# Side-chain changes in a minibinder against a bacterial phospholipase C/D domain-containing protein

The starting design was a 63-residue, three-helix minibinder, modelled against a bacterial phospholipase C/D domain-containing protein. All structures and binding effects were computed, not measured.

Target sequence: MASWMVHLRIADKLLDRIKDLDETAFVMGNIAPDSGVPNENWTEFHPPKVVSHFKTKADDETFFDVEEFCDKYFNEELIGSYSKKEYSFFLGYYVHLLTDIDWTNDVYCGLLKAYPKEAAQDKNKLVWTAKGDWYDIDFLYLEEHPDFRAFHIYESAVDYDNEFMDIFSKDAFENRRQYICGFYRSDNHGELHRNYTYLTPEQSADFVDRTVQKILTQKYL

Starting binder: MKTKEEEIEKFKKGAKEMYDKGKSTDEILEILQDFINIAPIENRKFSYEVLEEVHDYIKSLDE

This is the structural model for those sequences.
Amino acid sequence: MASWMVHLRIADKLLDRIKDLDETAFVMGNIAPDSGVPNENWTEFHPPKVVSHFKTKADDETFFDVEEFCDKYFNEELIGSYSKKEYSFFLGYYVHLLTDIDWTNDVYCGLLKAYPKEAAQDKNKLVWTAKGDWYDIDFLYLEEHPDFRAFHIYESAVDYDNEFMDIFSKDAFENRRQYICGFYRSDNHGELHRNYTYLTPEQSADFVDRTVQKILTQKYL
Amino acid sequence: MKTKEEEIEKFKKGAKEMYDKGKSTDEILEILQDFINIAPIENRKFSYEVLEEVHDYIKSLDE
Repeated sequence: MASWMVHLRIADKLLDRIKDLDETAFVMGNIAPDSGVPNENWTEFHPPKVVSHFKTKADDETFFDVEEFCDKYFNEELIGSYSKKEYSFFLGYYVHLLTDIDWTNDVYCGLLKAYPKEAAQDKNKLVWTAKGDWYDIDFLYLEEHPDFRAFHIYESAVDYDNEFMDIFSKDAFENRRQYICGFYRSDNHGELHRNYTYLTPEQSADFVDRTVQKILTQKYL
Repeated sequence: MKTKEEEIEKFKKGAKEMYDKGKSTDEILEILQDFINIAPIENRKFSYEVLEEVHDYIKSLDE
């Protein structure tokens, strides 16, 4: 699945292409699928990732039931009845799911094909190791773009209550905002100005640009 | 601030509970990565050390 910064980068580009959005609702909806809250025992998220990403019927790791999401939250009847805030939130959510589909099929599957021996030996360790590059690219982007609009919108959305979906608690989005902002404002990263092994900054930027164009061709865009 | 040992013990306990309830080790490893990403971990090296020790523990549950 794509990192939070990749999601925000795609959301930011879409803010230039889609007019009359509630920008805060769009950005908050764009991160919302990643807003599961850990239980007291740290044994699950509420909701689980498979629930919030519509993967409960998944026969394989590449399947996201976007059709189920749309039937439930983002069909013609609902879109016609939504306020600007509601529409913008669920559009952001829809964009997140489409981004994760594209990331999974392109970057994740590309990683497994590029390192087939490592994937066969321990796929989780390969992916976890590659995440070091993925997250360092995120920090590099923030260093290079101090005026990154979508991240500033996200940081400013203090105490943004869930009024949209019963699968999330009322404060799930604020709890996630605190973690994400704390993470990206920390020094918890590697050397940013280095050679990248599993994904380069140029490949990440190309993914963002291609995925924005693909999303703009989708049914409810 | 939490120590590395405290984080390792916390995630090992959670992993064992998930395993005893019937989750596969692959499922637990995916959940672990998500927990590590949101845990208050002080630096990159510390985060990887926690992840590696808990990963090795989880793999051992099937042995």

The binder's second helix ran through the middle of the interface. Its Phe35 and Ile38 lay against the target loop spanning Pro38 to Phe45, its Asp34 paired with target Lys49, and its Gln33 reached the target helix bearing Asn124, Trp128 and Lys131. Binder helix 1 met the loop at target Trp42 and Thr43, while helix 3 rested against target Trp128. Each trial was compared with the reference, the best design up to that point.

## Trial 1: phenylalanine 35 to arginine

Phenylalanine 35 to arginine was evaluated, and the verdict was a predicted loss. In helix 2, the binder's ring had nestled against target Pro38 and Trp42 through Phe45. With arginine the binder could not be placed reliably, suggesting that a flexible, charged chain was a poor substitute.

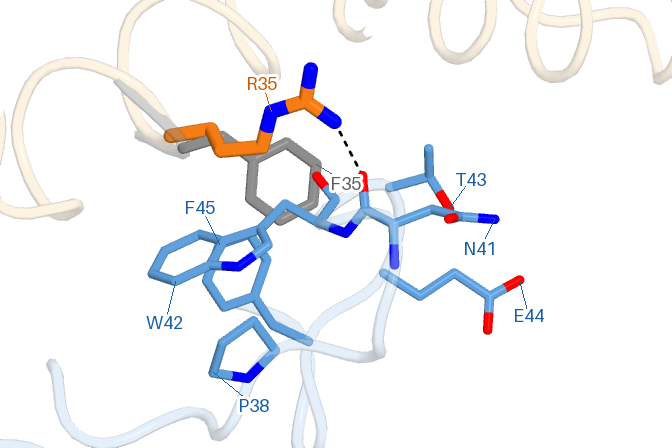
Binder Phe35 (gray) changed to arginine (orange), with target Pro38 and Asn41 through Phe45 in blue. The close-ups each come from a single predicted structure, whose polar contacts are dashed; the discussion ignores those that don't recur across predictions.

## Trial 2: asparagine 43 to glutamate, leucine 51 to valine

Against the reference, asparagine 43 to glutamate with leucine 51 to valine gave about equivalent predicted binding. Both sat in binder helix 3. Val51 still touched target Trp128, while Glu43 lacked the asparagine's faint contact with target Asn188. Binder Arg44 lost polar contacts, including its salt bridge to target Asp136, but met target Phe183. Neither change was kept.

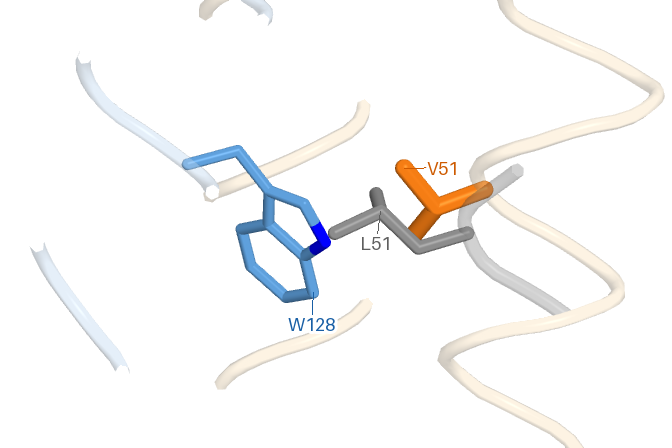
Binder Leu51 changed to valine, beside target Trp128.

## Trial 3: lysine 10 to methionine

Relative to the reference, lysine 10 to methionine made the modelled interaction much stronger, and it was carried forward. Both side chains leaned from helix 1 onto target Trp42, but uncharged methionine may have suited the indole ring better. Elsewhere, binder Ile41 gained contact with target Tyr179, Gly182 and Phe183, while binder Arg44 lost its salt bridge and its hydrogen bonds to target Gly132 and Asn188.

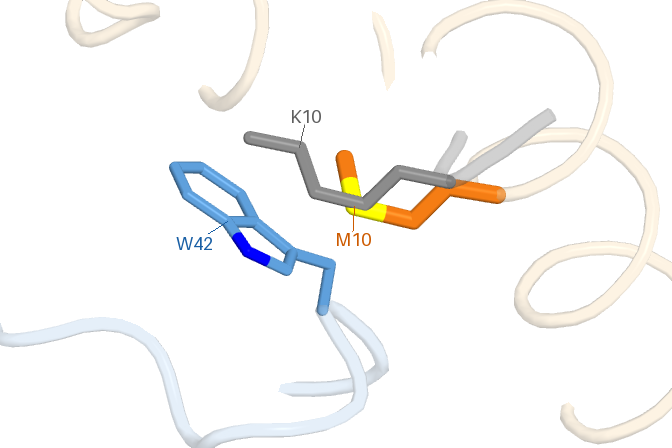
Binder Lys10 changed to methionine, beside target Trp42.

## Trial 4: aspartate 26 to tyrosine, lysine 59 to arginine

The outcome of aspartate 26 to tyrosine with lysine 59 to arginine was a large loss in predicted engagement. Binder Asp26 in helix 2 had only grazed target Asn124, as Lys59 in helix 3 had grazed target Asp122. The variant had no dependable placement, which such light contacts did not explain, and neither change could be singled out.

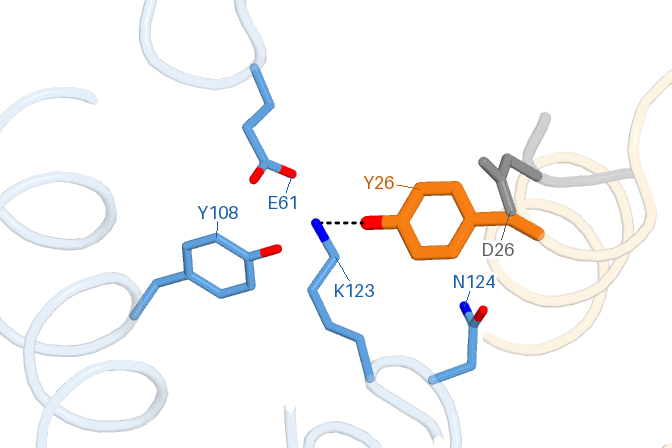
Binder Asp26 changed to tyrosine, with target Glu61, Tyr108, Lys123 and Asn124.

## Trial 5: phenylalanine 35 to arginine, histidine 55 to tyrosine

Had phenylalanine 35 to arginine and histidine 55 to tyrosine been adopted, the expected hold on the target would have been far weaker. The pair removed the ring lying against the target loop and the helix 3 histidine that hydrogen-bonded to target Asp122, and no trustworthy binding mode emerged. Arginine had already been unfavorable alone, but the tyrosine's share remained unknown.

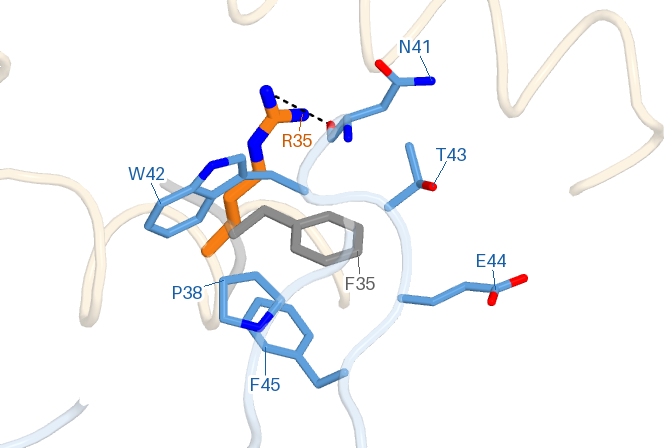
Binder Phe35 changed to arginine, with target Pro38 and Asn41 through Phe45.

## Trial 6: phenylalanine 11 to isoleucine

Phenylalanine 11 to isoleucine was assessed as a large predicted loss. Binder Phe11, next to Met10 in helix 1, had rested on target Trp42, and without it the binder's position became uncertain. Isoleucine is also hydrophobic, so the reach or flat face of the ring probably mattered.

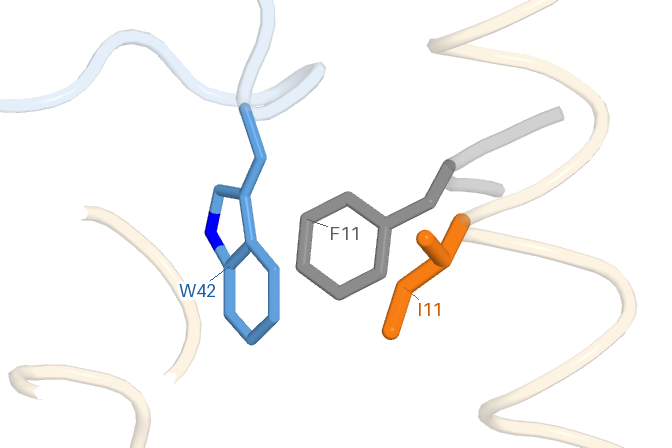
Binder Phe11 changed to isoleucine, beside target Trp42.

## Trial 7: leucine 51 to phenylalanine

Compared with the reference, leucine 51 to phenylalanine was predicted to bind more strongly, and it joined Met10 in the new reference. The helix 3 leucine had touched target Trp128; the ring also reached target Lys125, plausibly covering that helix more fully. Binder Gln33 and the backbone of Leu29 gained hydrogen bonds to target Asn124, although binder Tyr48 lost its bond to target Gly132.

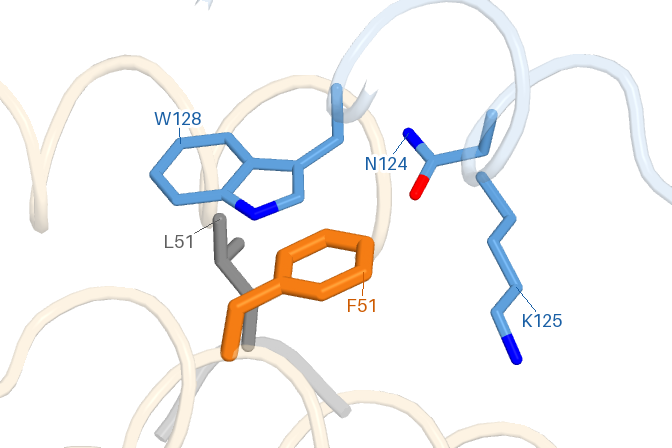
Binder Leu51 changed to phenylalanine, with target Asn124, Lys125 and Trp128.

## Trial 8: aspartate 34 to arginine, alanine 39 to valine

Relative to the reference, aspartate 34 to arginine with alanine 39 to valine made the computed interaction much weaker. In helix 2, the salt bridge to target Lys49 gave way to neighboring positive charges, though binder Glu30 now paired with that lysine. In the binder's loop, Val39 kept the backbone hydrogen bond to target Tyr179 and also touched target Trp42. Charge reversal seemed the likelier cause, but was not tested alone.

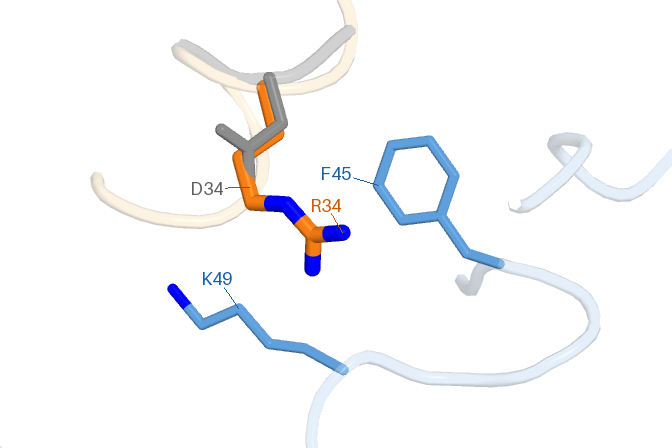
Binder Asp34 changed to arginine, with target Phe45 and Lys49.

## Trial 9: asparagine 43 to glutamate

For predicted engagement of the target, asparagine 43 to glutamate was a loss. Neither side chain made lasting contact from this helix 3 position. The recently gained hydrogen bonds to target Asn124 disappeared, as did binder Ile41's contact with target Phe183. No direct contact explained the result, and the same change had been tolerated alongside Val51 in the starting design.

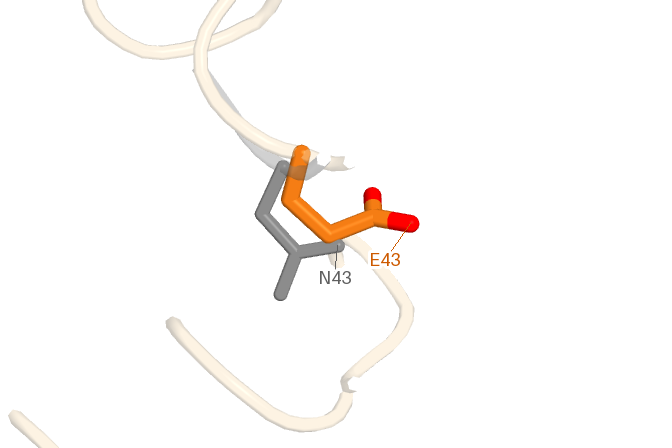
Binder Asn43 changed to glutamate, with no target residue near enough to draw.

## Trial 10: aspartate 34 to proline

With aspartate 34 to proline, the target was expected to be held far more weakly. Binder Asp34 had lain against target Phe45 while pairing with Lys49, and the variant could not be positioned with confidence. Proline lacks both the charge and a backbone amide hydrogen, so it may have disturbed helix 2 as well as removing the salt bridge.

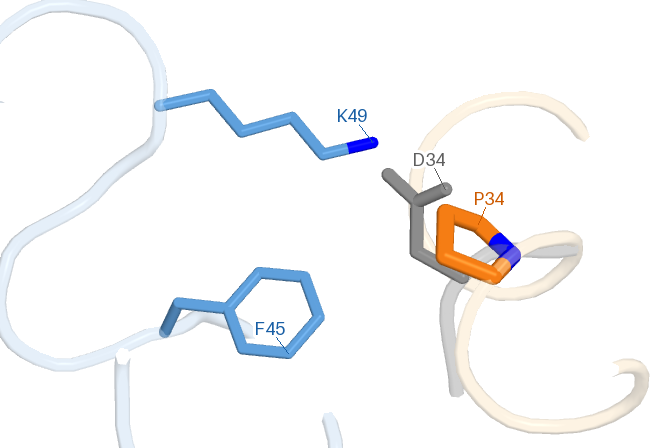
Binder Asp34 changed to proline, with target Phe45 and Lys49.

## Trial 11: phenylalanine 35 to glycine

The verdict on phenylalanine 35 to glycine was a large computed loss. Where the ring had spread across the target loop, glycine only brushed Trp42 and Phe45, and binder Ile38 lost touch with target Pro38. Removing the side chain probably left a gap and may have loosened the helix.

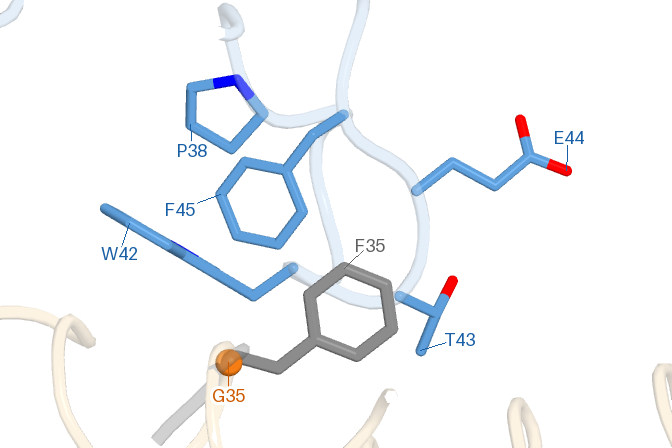
Binder Phe35 changed to glycine, with target Pro38 and Trp42 through Phe45.

## Trial 12: phenylalanine 35 to methionine

Set against the reference, phenylalanine 35 to methionine gave much weaker predicted binding. Methionine reached the same target loop residues as phenylalanine, though the binder lost hydrogen bonds to target Asn124 elsewhere. Together with the arginine and glycine results, this suggested that the loop favored a rigid aromatic face over hydrophobic contact alone.

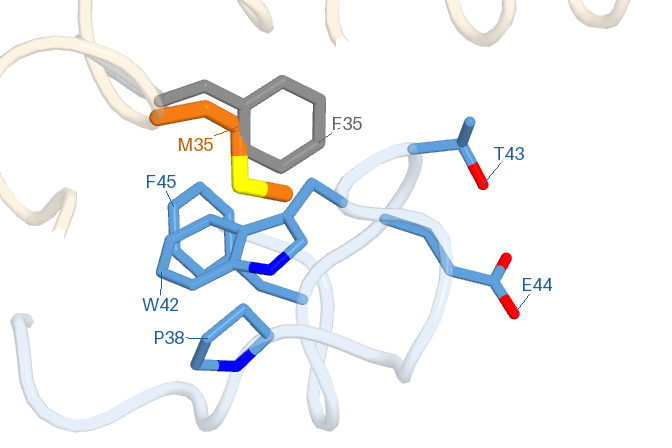
Binder Phe35 changed to methionine, with target Pro38 and Trp42 through Phe45.

## Trial 13: glutamine 33 to asparagine

Glutamine 33 to asparagine left the modelled interaction far weaker than in the reference. The shorter helix 2 amide still touched target Trp128 and bonded to the backbone of target Asn124, but no longer to the Asn124 side chain or target Lys131. Glutamine's extra methylene apparently supplied the reach to bridge these partners.

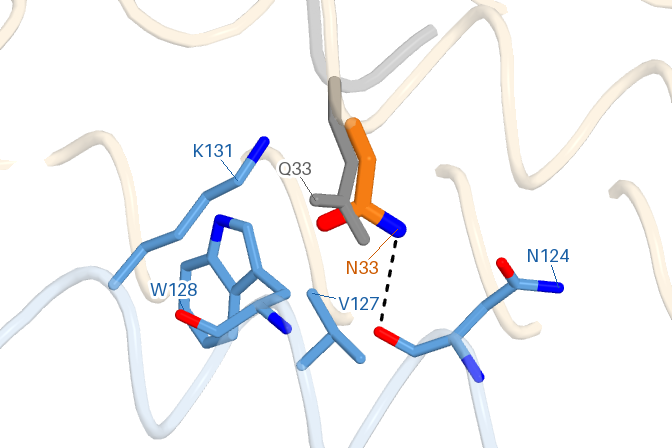
Binder Gln33 changed to asparagine, with target Asn124, Val127, Trp128 and Lys131.

## Trial 14: glutamine 33 to histidine, phenylalanine 51 to leucine

The predicted outcome of glutamine 33 to histidine with phenylalanine 51 to leucine was a large loss. Binder His33 lay against target Asn124 and Trp128 without any of glutamine's hydrogen bonds, while Leu51 gave up target Lys125. Reversing an earlier gain probably contributed, so the whole loss could not be assigned to histidine.

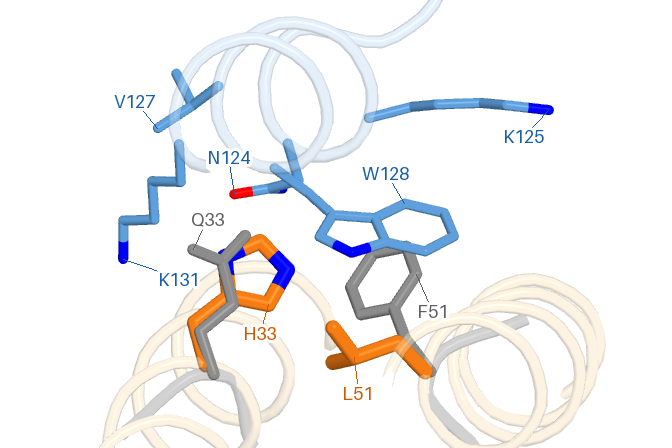
Binder Gln33 changed to histidine and Phe51 to leucine, with target Asn124, Lys125, Val127, Trp128 and Lys131.

## Trial 15: tyrosine 48 to aspartate, leucine 61 to phenylalanine

With tyrosine 48 to aspartate and leucine 61 to phenylalanine, the target was predicted to be held more tightly, and both helix 3 changes entered the reference. Binder Tyr48 had leaned on target Trp128, whereas Asp48 hydrogen-bonded to it, presumably through the indole NH. Binder Asn37 also gained contact with that tryptophan. Position 61 had no stable target contact before or after, but an indirect contribution could not be excluded.

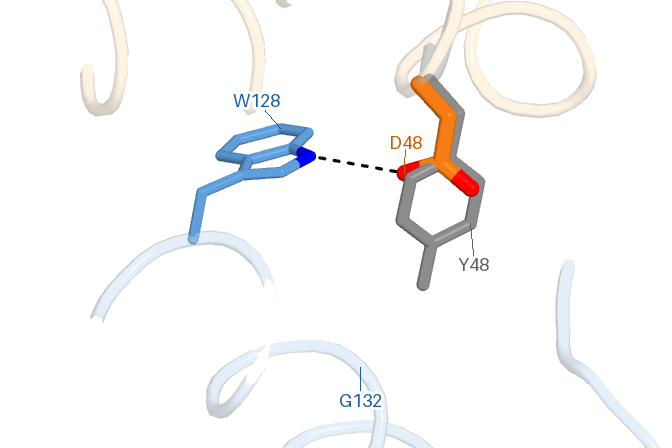
Binder Tyr48 changed to aspartate, with target Trp128 and Gly132.

## Trial 16: isoleucine 31 to methionine

Isoleucine 31 to methionine was evaluated, and the predicted effect was roughly neutral. This helix 2 side chain shifted from target Phe45 to neighboring Glu44, apparently an even trade. The reference kept isoleucine.

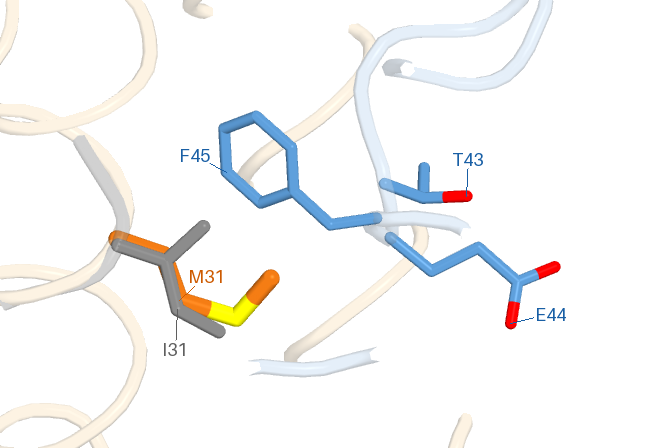
Binder Ile31 changed to methionine, with target Thr43, Glu44 and Phe45.

## The resulting design and the target's preferences

The best design came from trial 15 and carried Met10, Asp48, Phe51 and Phe61. Its predicted binding was far better than that of the start, and its interface was modelled with confidence.

Final binder: MKTKEEEIEMFKKGAKEMYDKGKSTDEILEILQDFINIAPIENRKFSDEVFEEVHDYIKSFDE

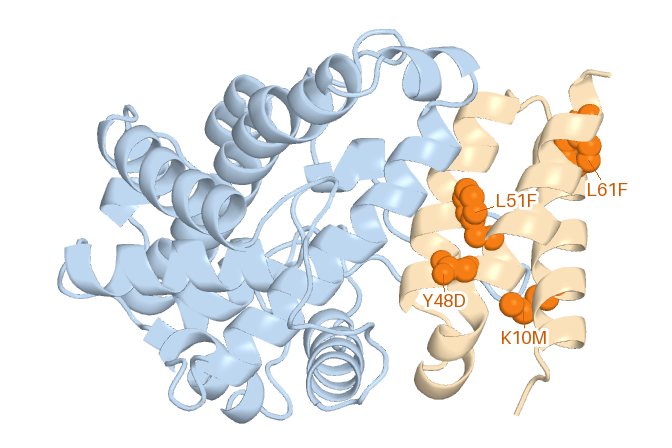
The whole final complex, with the target in pale blue, the binder in pale orange and side chains differing from the start as orange spheres.

At the target's Trp42 loop, the predictions favored nonpolar cover: phenylalanine at binder positions 11 and 35, and methionine over lysine at 10. Beside it, they favored aspartate at binder position 34, opposite target Lys49.

At the target's Trp128 helix, they favored glutamine's long amide at binder position 33 and an aromatic ring at 51. A hydrogen-bond acceptor at 48 was also favored, though tested only together with Phe61. Binder Ile41 and Arg44 extended the interface to target Tyr179 and Phe183 but were never varied, and position 31 tolerated methionine.

The predictions argued against non-aromatic replacements at binder positions 11 and 35, a shorter amide at 33, and proline or, probably, positive charge at 34. They also urged caution at the margins, where glutamate at 43, or tyrosine at 26 combined with arginine at 59, lowered expected binding even though the original residues scarcely met the target.